The starting design is a nanobody against the Veg protein of Bacillota. It sits with CDR2 beside a helical region of the target and CDR3 across the neighbouring strands.

Target sequence: MTQLDLQRVRQSIKNQVGSRIKISANRGRHKFETAQGVITETYPNIFLVELEDESGKDQNKTVTFSYQDVITRDVRMMLLEN

Starting nanobody: EVQLVESGGRLVRTGGSLRLSCAASGLTSDTGFMSWFRQAPGKEREVVADIDLEFGLTWHADFVKGRFTISRDNAKNTVYLQMNSLKPEDTAVYYCARSDDPDPDIYDHWGQGTQVTVSS

A model of the two together, with the target as the first chain:
Amino acid sequence: MTQLDLQRVRQSIKNQVGSRIKISANRGRHKFETAQGVITETYPNIFLVELEDESGKDQNKTVTFSYQDVITRDVRMMLLEN
Amino acid sequence: EVQLVESGGRLVRTGGSLRLSCAASGLTSDTGFMSWFRQAPGKEREVVADIDLEFGLTWHADFVKGRFTISRDNAKNTVYLQMNSLKPEDTAVYYCARSDDPDPDIYDHWGQGTQVTVSS
């Protein structure tokens, strides 16, 4: 990992604030869970995603992710289009 | 239909270098993930490197870090694996794989593989 990689990740995610994403995160022991949500805020080392409730109820919750976890592939995400 | 074709595998000496290519065709989008996997005889297939086509982020497994580099062309249709400081332990069939899902256990398309053999 380099400081350039961290800055590139941070800037890429900042550019996507407001975008809807599908995100998968390692919950431990390589057990990944996938959810959908919107990137709402960014901070120097972390960003916030408001996860969508799949039941259709408005019970979204905000979860934090670190840029380091994206770099290490413990978190992966894709933009959802249209 | 998406098709992935690996090329560049051959016999090289310990300490040598080799560049693998993965040409993708039939893609419906420029997004998703492309990865290199390898499988040595009698071993499970293992991920070597990964690239996120949307954000341009790269990842390398610890056992190749500093020696192998994944990259892509500007059109996102070809992915490369530059392999330096090769060791006999790197001998394997190398596979290119593509996924449109962030779950690292889900890869929808695989190439047929290219053999890399590293001699002492």

Numbering runs sequentially along each chain, without an antibody scheme. In the binder's CDR1, Phe33 rests on target Arg76 and Met78. In CDR2, Asp50 forms salt bridges with target Arg73 and Arg76, while binder Glu54, Phe55, Leu57 and Trp59 add packing. CDR3 centres on Pro102 and directs hydrogen bonds to target Arg76. Every structure and binding change described here is a computational prediction, unconfirmed by measurement.

Binder Asp103 hydrogen-bonds through its backbone to target Arg76. Will p.Asp103Ala let the binder engage the target more strongly?

Result: No, it is predicted to engage less strongly, so the starting design remains the parent sequence, the best so far and the basis for the next trial. The variant cannot be placed reliably on the target. Alanine keeps the backbone atoms, which suggests that the side chain matters too.

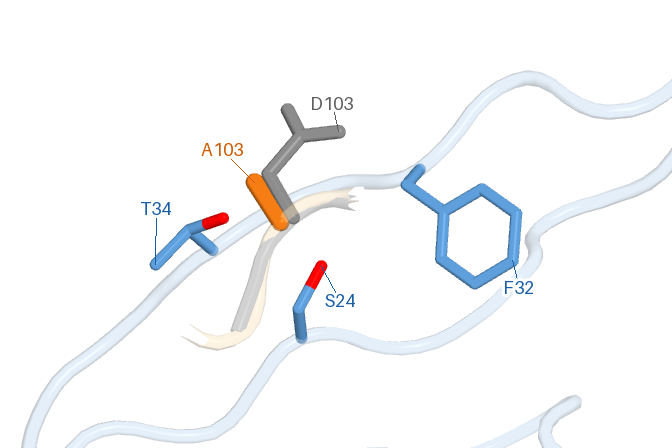
The p.Asp103Ala site with target Ser24, Phe32 and Thr34, showing the old side chain in gray, the new in orange and target residues in blue. These views use one predicted model apiece and draw its polar contacts as dashes; the text counts only contacts that most of the models share.

Binder Pro102 lies against target Lys22, Ile23, Ser24, Arg76 and Met78, its backbone bonding to that arginine. Is it true that p.Pro102Arg would impair recognition?

Result: True, predicted recognition is impaired, and proline stays. No dependable binding arrangement emerges. A long, positive side chain probably fits poorly between the target's lysine and arginine.

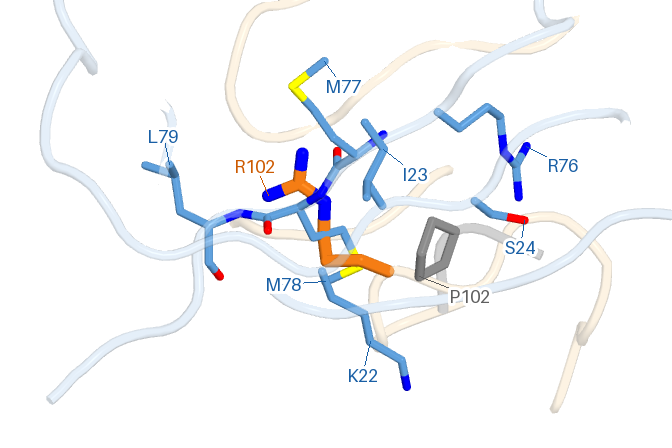
The p.Pro102Arg site with target Lys22, Ser24, Arg76 and Met78.

Binder Thr58, in CDR2, has no lasting contact with the target. Does binding drop with p.Thr58His?

Result: No, computed binding holds steady, and the parent sequence stands. Histidine also makes no lasting contact, which may explain the tolerance, although binder Glu54 gains a hydrogen bond to the backbone of target Leu79.

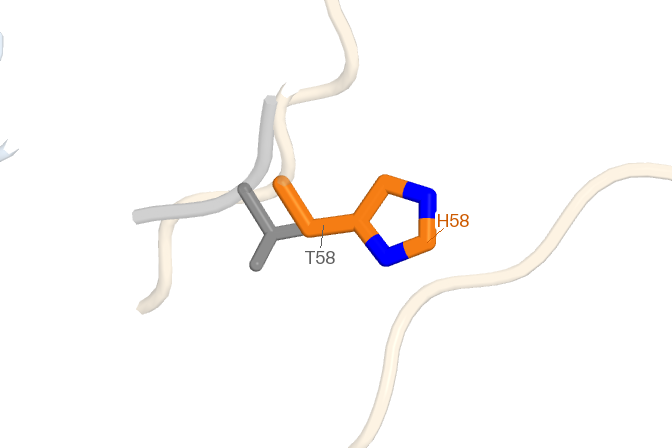
The p.Thr58His site, with no target residue near enough to draw.

Which way, if any, does binding move with p.Asp103Glu, at the CDR3 position whose backbone bonds to target Arg76?

Result: No directional change is predicted, so aspartate stays. Glutamate loses that bond and only grazes target Ser24 and Thr34, while CDR2 trades some contacts for others. Since glutamate is tolerated and alanine is not, negative charge may be what counts.

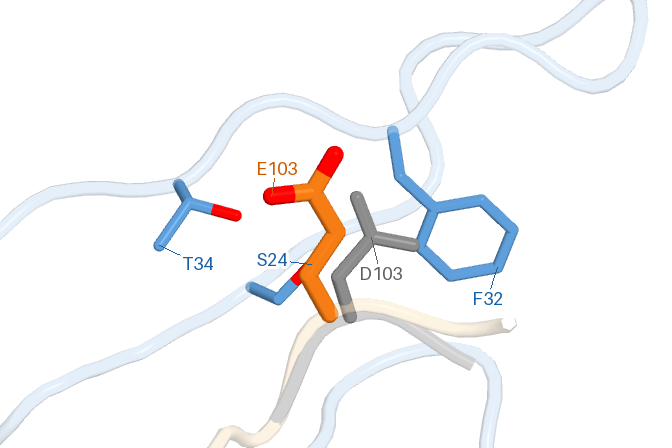
The p.Asp103Glu site with target Ser24, Phe32 and Thr34.

Binder Pro104, in CDR3, leans on target Phe32. Will p.Pro104Asn make the binder engage more strongly?

Result: No, weaker engagement is expected, and the mutation is dropped. The variant's placement is uncertain, but a small polar amide may be a poorer partner than proline for an aromatic ring.

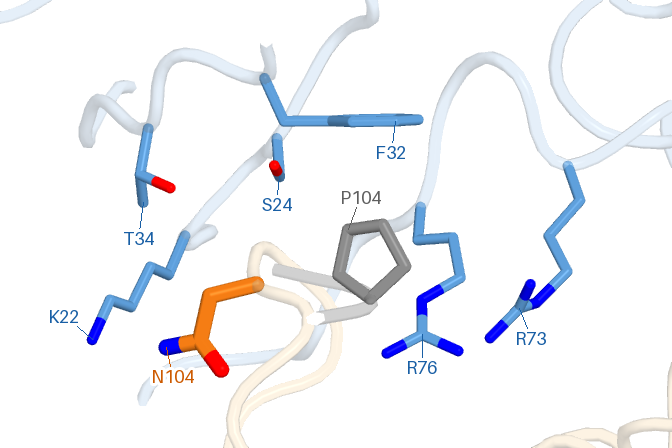
The p.Pro104Asn site with target Phe32, Arg73 and Arg76.

Binder Phe55 nestles among target Ser12, Gln16, Met77 and Leu79. Would p.Phe55Tyr impair recognition?

Result: No, modelled recognition stays steady, and phenylalanine remains. Tyrosine still meets target Ser12, hydrogen-bonds to Gln16 and bonds through its backbone to Arg8. Binder Asp101 loses its backbone bond to target Arg76, so gains and losses may cancel.

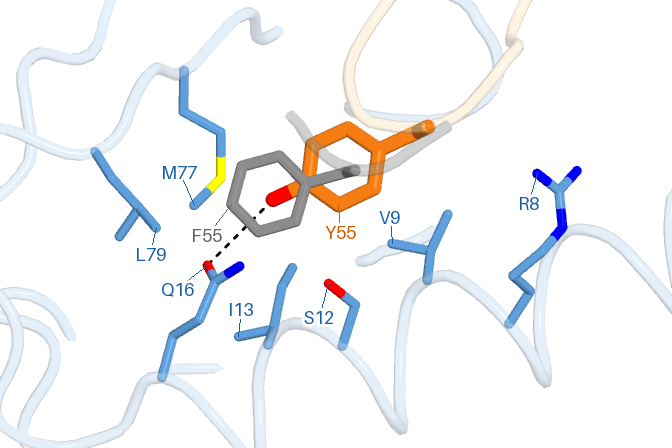
The p.Phe55Tyr site with target Arg8, Ser12, Gln16, Met77 and Leu79.

Binder Asp101, in CDR3, makes a salt bridge with target Lys22 and bonds through its backbone to Arg76. Does binding drop with p.Asp101Glu?

Result: No, it is predicted to hold steady, leaving the parent sequence unchanged. Glutamate preserves both interactions, presumably because the flexible lysine accommodates either length of acid.

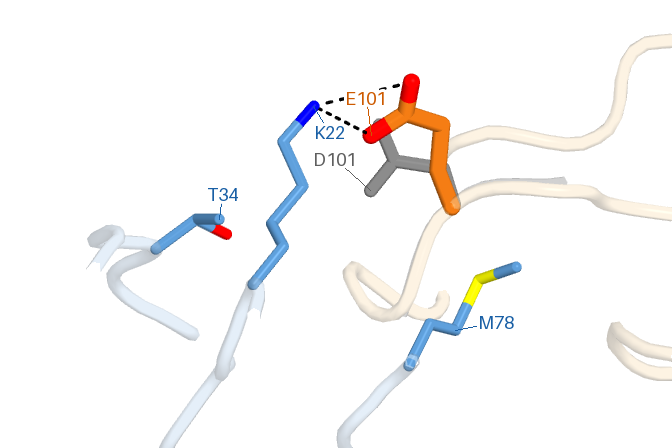
The p.Asp101Glu site with target Lys22, Thr34 and Met78.

In which direction, if any, does binding shift when p.Pro104Trp replaces the proline touching target Phe32?

Result: Downward: predicted binding deteriorates, and proline is retained. There is no trustworthy arrangement from which to read contacts. Tryptophan could in principle stack on phenylalanine, but may be too bulky here.

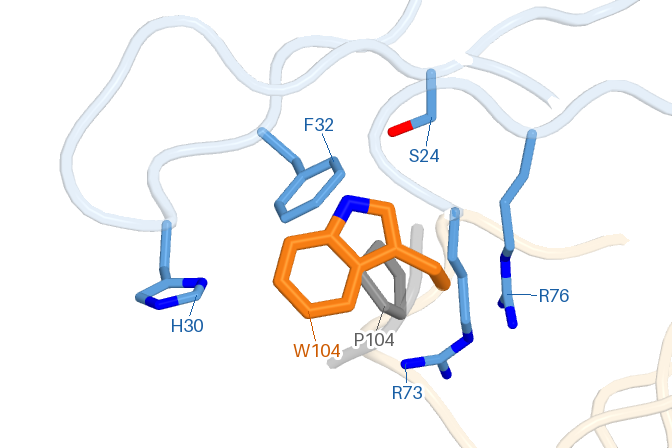
The p.Pro104Trp site with target His30, Phe32, Arg73 and Arg76.

Binder Pro102 spans the target strands carrying Lys22 and Arg76. Will p.Pro102Met strengthen engagement?

Result: No, computed engagement weakens, and the parent sequence stands. The variant finds no convincing position. Methionine is uncharged, so repulsion alone cannot explain this site's sensitivity, and proline's compact ring probably matters.

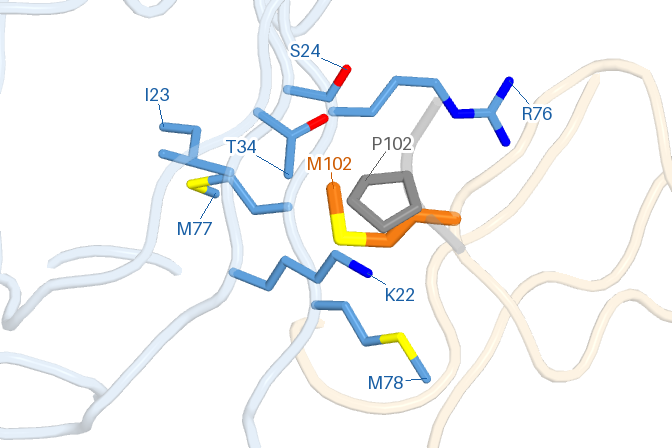
The p.Pro102Met site with target Lys22, Ile23, Ser24, Arg76 and Met78.

The mutation p.Pro104Gly removes the ring that meets target Phe32. Is it true that this would impair recognition?

Result: True, recognition is predicted to suffer, and glycine is set aside. Its contacts are uncertain, though it likely gives up packing and loosens the loop.

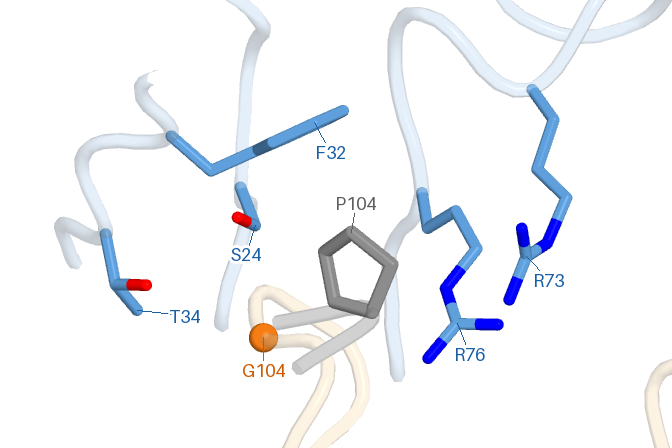
The p.Pro104Gly site with target Ser24, Phe32 and Arg76.

Binder Asp30, in CDR1, makes no consistent target contact. Does binding drop with p.Asp30Ser?

Result: No, predicted binding climbs, and Ser30 enters the parent sequence. Serine makes no consistent contact either. Binder Phe55 gains target Ile13 and Val70 and bonds through its backbone to Arg8, but leaves Gln16. Binder Asp50 and Glu54 lose their packing against target Arg73 and Leu79, respectively. The benefit appears indirect, with no local contact to explain it.

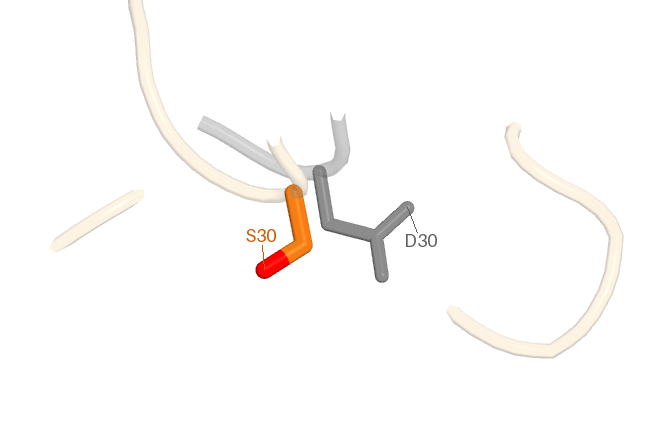
The p.Asp30Ser site, with no target residue near enough to draw.

Binder Pro102 now touches target Met77 as well as its earlier strand partners. Which way, if any, does p.Pro102Thr move binding?

Result: Downward: modelled binding deteriorates sharply, so proline stays. No reliable complex emerges. Threonine is close to proline in size but lacks the ring that restrains the backbone, suggesting that size alone is insufficient.

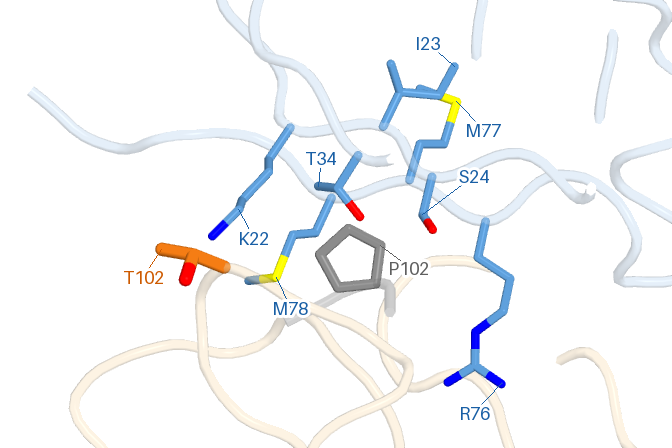
The p.Pro102Thr site with target Lys22, Ser24, Arg76, Met77 and Met78.

With Ser30 in the binder and Pro102 on those same target strands, will p.Pro102Met give stronger engagement?

Result: No, far weaker engagement is predicted, and the mutation is dropped. Again the variant cannot be positioned with confidence. Charged, polar and hydrophobic replacements all fall short, pointing to a need for proline's shape and rigidity.

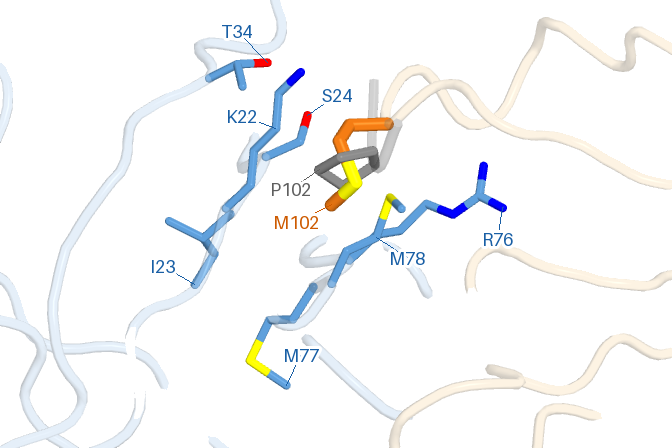
The p.Pro102Met site with target Lys22, Ser24, Arg76, Met77 and Met78.

Binder Glu54, in CDR2, now only brushes target Ser12 and Gln16. Would p.Glu54Gly impair recognition?

Result: No, recognition is expected to improve, and Gly54 is carried forward. Glycine just grazes target Leu79, but CDR1 gains contacts: binder Ser30 hydrogen-bonds to target Glu81, binder Thr31 bonds to the backbone of target Leu79, and binder Phe33 meets target Met78. Binder Phe55 gives up its bond to target Arg8 and its packing against Ser12 and Val70. Removing the side chain may let both loops settle differently.

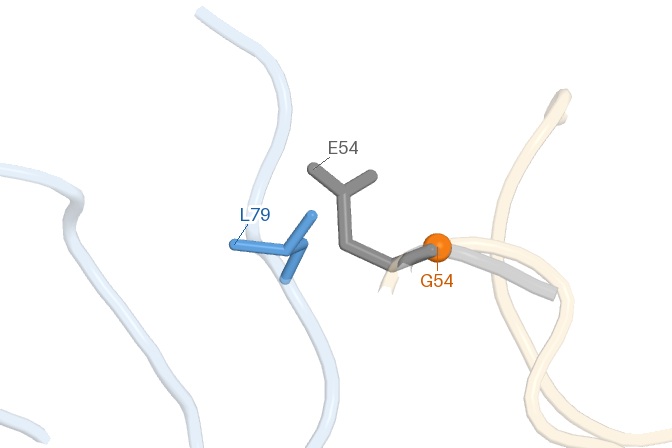
The p.Glu54Gly site with target Leu79.

Binder Asp52, also in CDR2, scarcely reaches target Met77. Does binding drop with p.Asp52Asn?

Result: No, computed binding climbs, and Asn52 joins the parent sequence. It hydrogen-bonds to the backbone of target Met77, while target Met78 exchanges contact with binder Phe33 for binder Phe55 and Pro102. An amide can donate a hydrogen bond to a backbone carbonyl where a carboxylate cannot, a likely source of the gain.

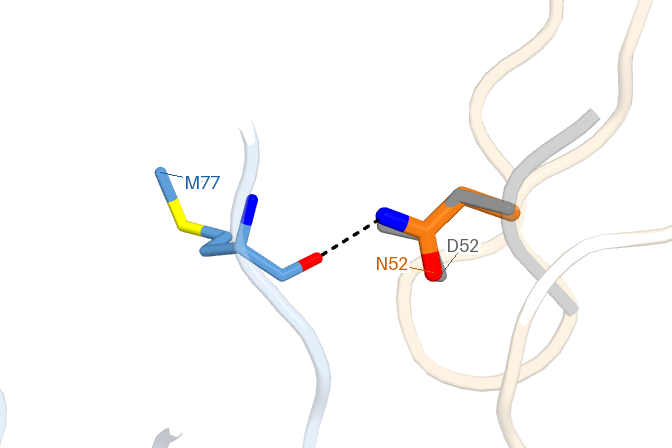
The p.Asp52Asn site with target Met77.

Binder Gly32, in CDR1, lightly touches target Met78. In which direction, if any, does p.Gly32Trp shift binding?

Result: Downward: predicted binding deteriorates, and glycine remains. Tryptophan finds no stable target contact, so its bulk may disturb the loop while offering nothing in return.

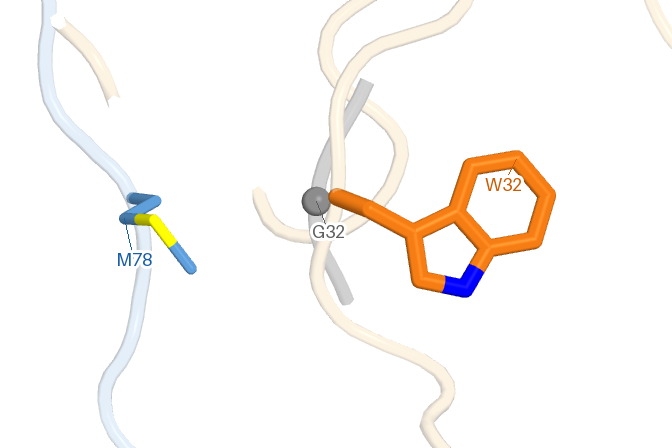
The p.Gly32Trp site with target Met78.

Binder Gly54 now skims target Gln16 and Leu79. Will p.Gly54Ala let the binder engage more strongly?

Result: No, less strongly by prediction, so glycine stays. Alanine rests against target Leu79, but binder Phe55 loses target Ile21. With both alanine and glutamate trailing glycine, the loop probably benefits from minimal bulk or extra backbone freedom here.

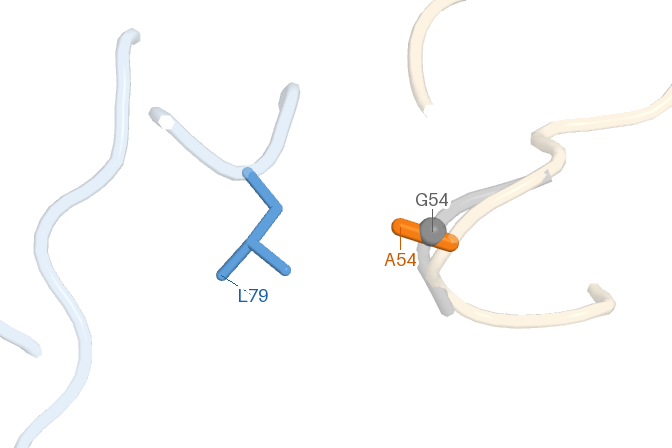
The p.Gly54Ala site with target Leu79.

Binder Asp100, in CDR3, makes glancing contact with target Met78. Is it true that p.Asp100Tyr would impair recognition?

Result: Not true; modelled recognition stays steady, and the parent sequence is kept. Tyrosine touches that methionine just as lightly, suggesting a peripheral position. A new hydrogen bond from binder Ser29 to target Glu81 brings no clear benefit.

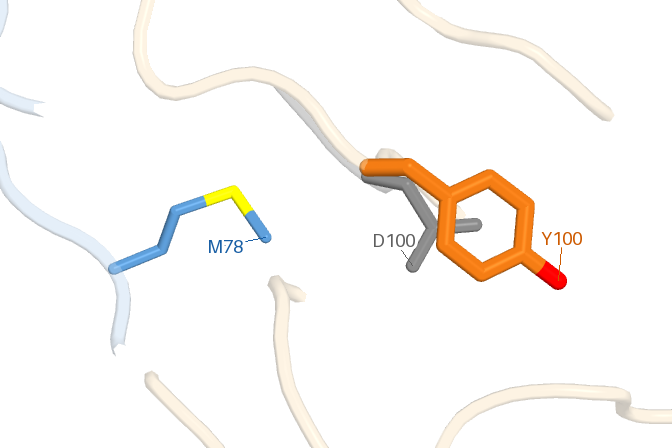
The p.Asp100Tyr site with target Met78.

Binder Pro104 now rests on target Phe32 and Arg76. Does binding drop with p.Pro104Gln?

Result: No, it is predicted to hold steady, and proline is retained. Glutamine keeps both contacts, so the ring is not essential in this setting. Its reach may suit the site better than asparagine, tryptophan or glycine, but those trials used an earlier parent sequence, and the present one may simply be more forgiving.

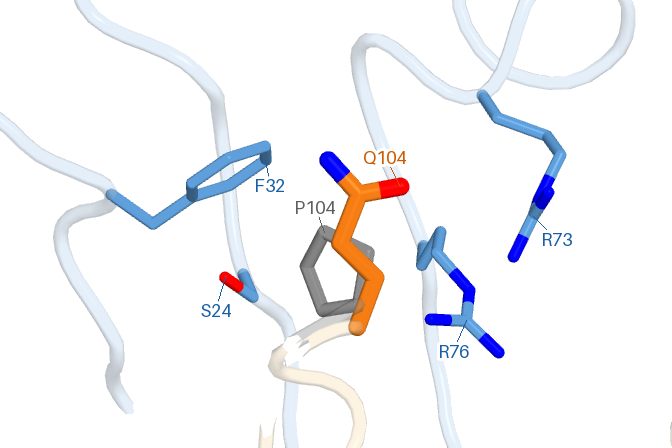
The p.Pro104Gln site with target Ser24, Phe32, Arg73 and Arg76.

The best design overall carries p.Asp30Ser, p.Glu54Gly and p.Asp52Asn. It is predicted to bind far better than the starting design, with moderate confidence in its modelled interface.

Final nanobody: EVQLVESGGRLVRTGGSLRLSCAASGLTSSTGFMSWFRQAPGKEREVVADINLGFGLTWHADFVKGRFTISRDNAKNTVYLQMNSLKPEDTAVYYCARSDDPDPDIYDHWGQGTQVTVSS

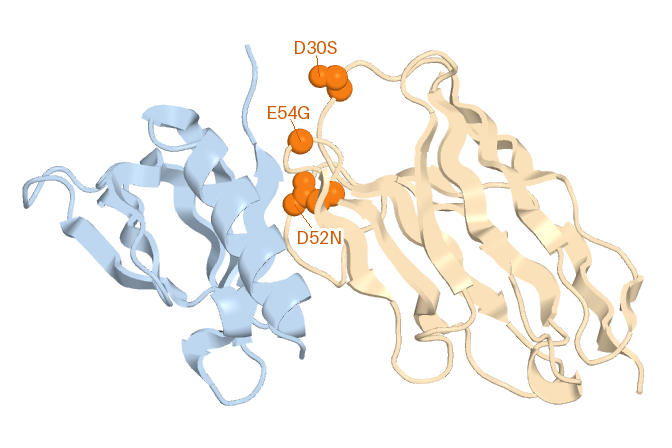
The whole final complex, with the target pale blue, the binder pale orange and side chains that differ from the start as orange spheres.

What does this target want from a binder? The predictions favor two packing centres. One is an aromatic ring at binder position 55, where phenylalanine lies in a largely hydrophobic patch of target Ile13, Gln16, Ile21, Ile39, Met77, Met78 and Leu79. The other is binder Pro102 on the target's strands.

Around them, the favored design sets acids against positive charges: binder Asp50 against target Arg73 and Arg76, and either acid at binder 101 against target Lys22. Neutral polar groups suit the target's backbone, with binder Asn52 bonding to target Met77 and binder Thr31 to target Leu79, while binder Ser30 reaches target Glu81. The predictions also favor glycine at binder 54, an acid at 103, and proline at 104, where glutamine does about as well in the final design.

They argue against replacing binder Pro102, restoring acids at 30, 52 or 54, and placing alanine at 54 or 103 or tryptophan at 32. Asparagine, tryptophan and glycine at 104 are also disfavored, at least in the starting design.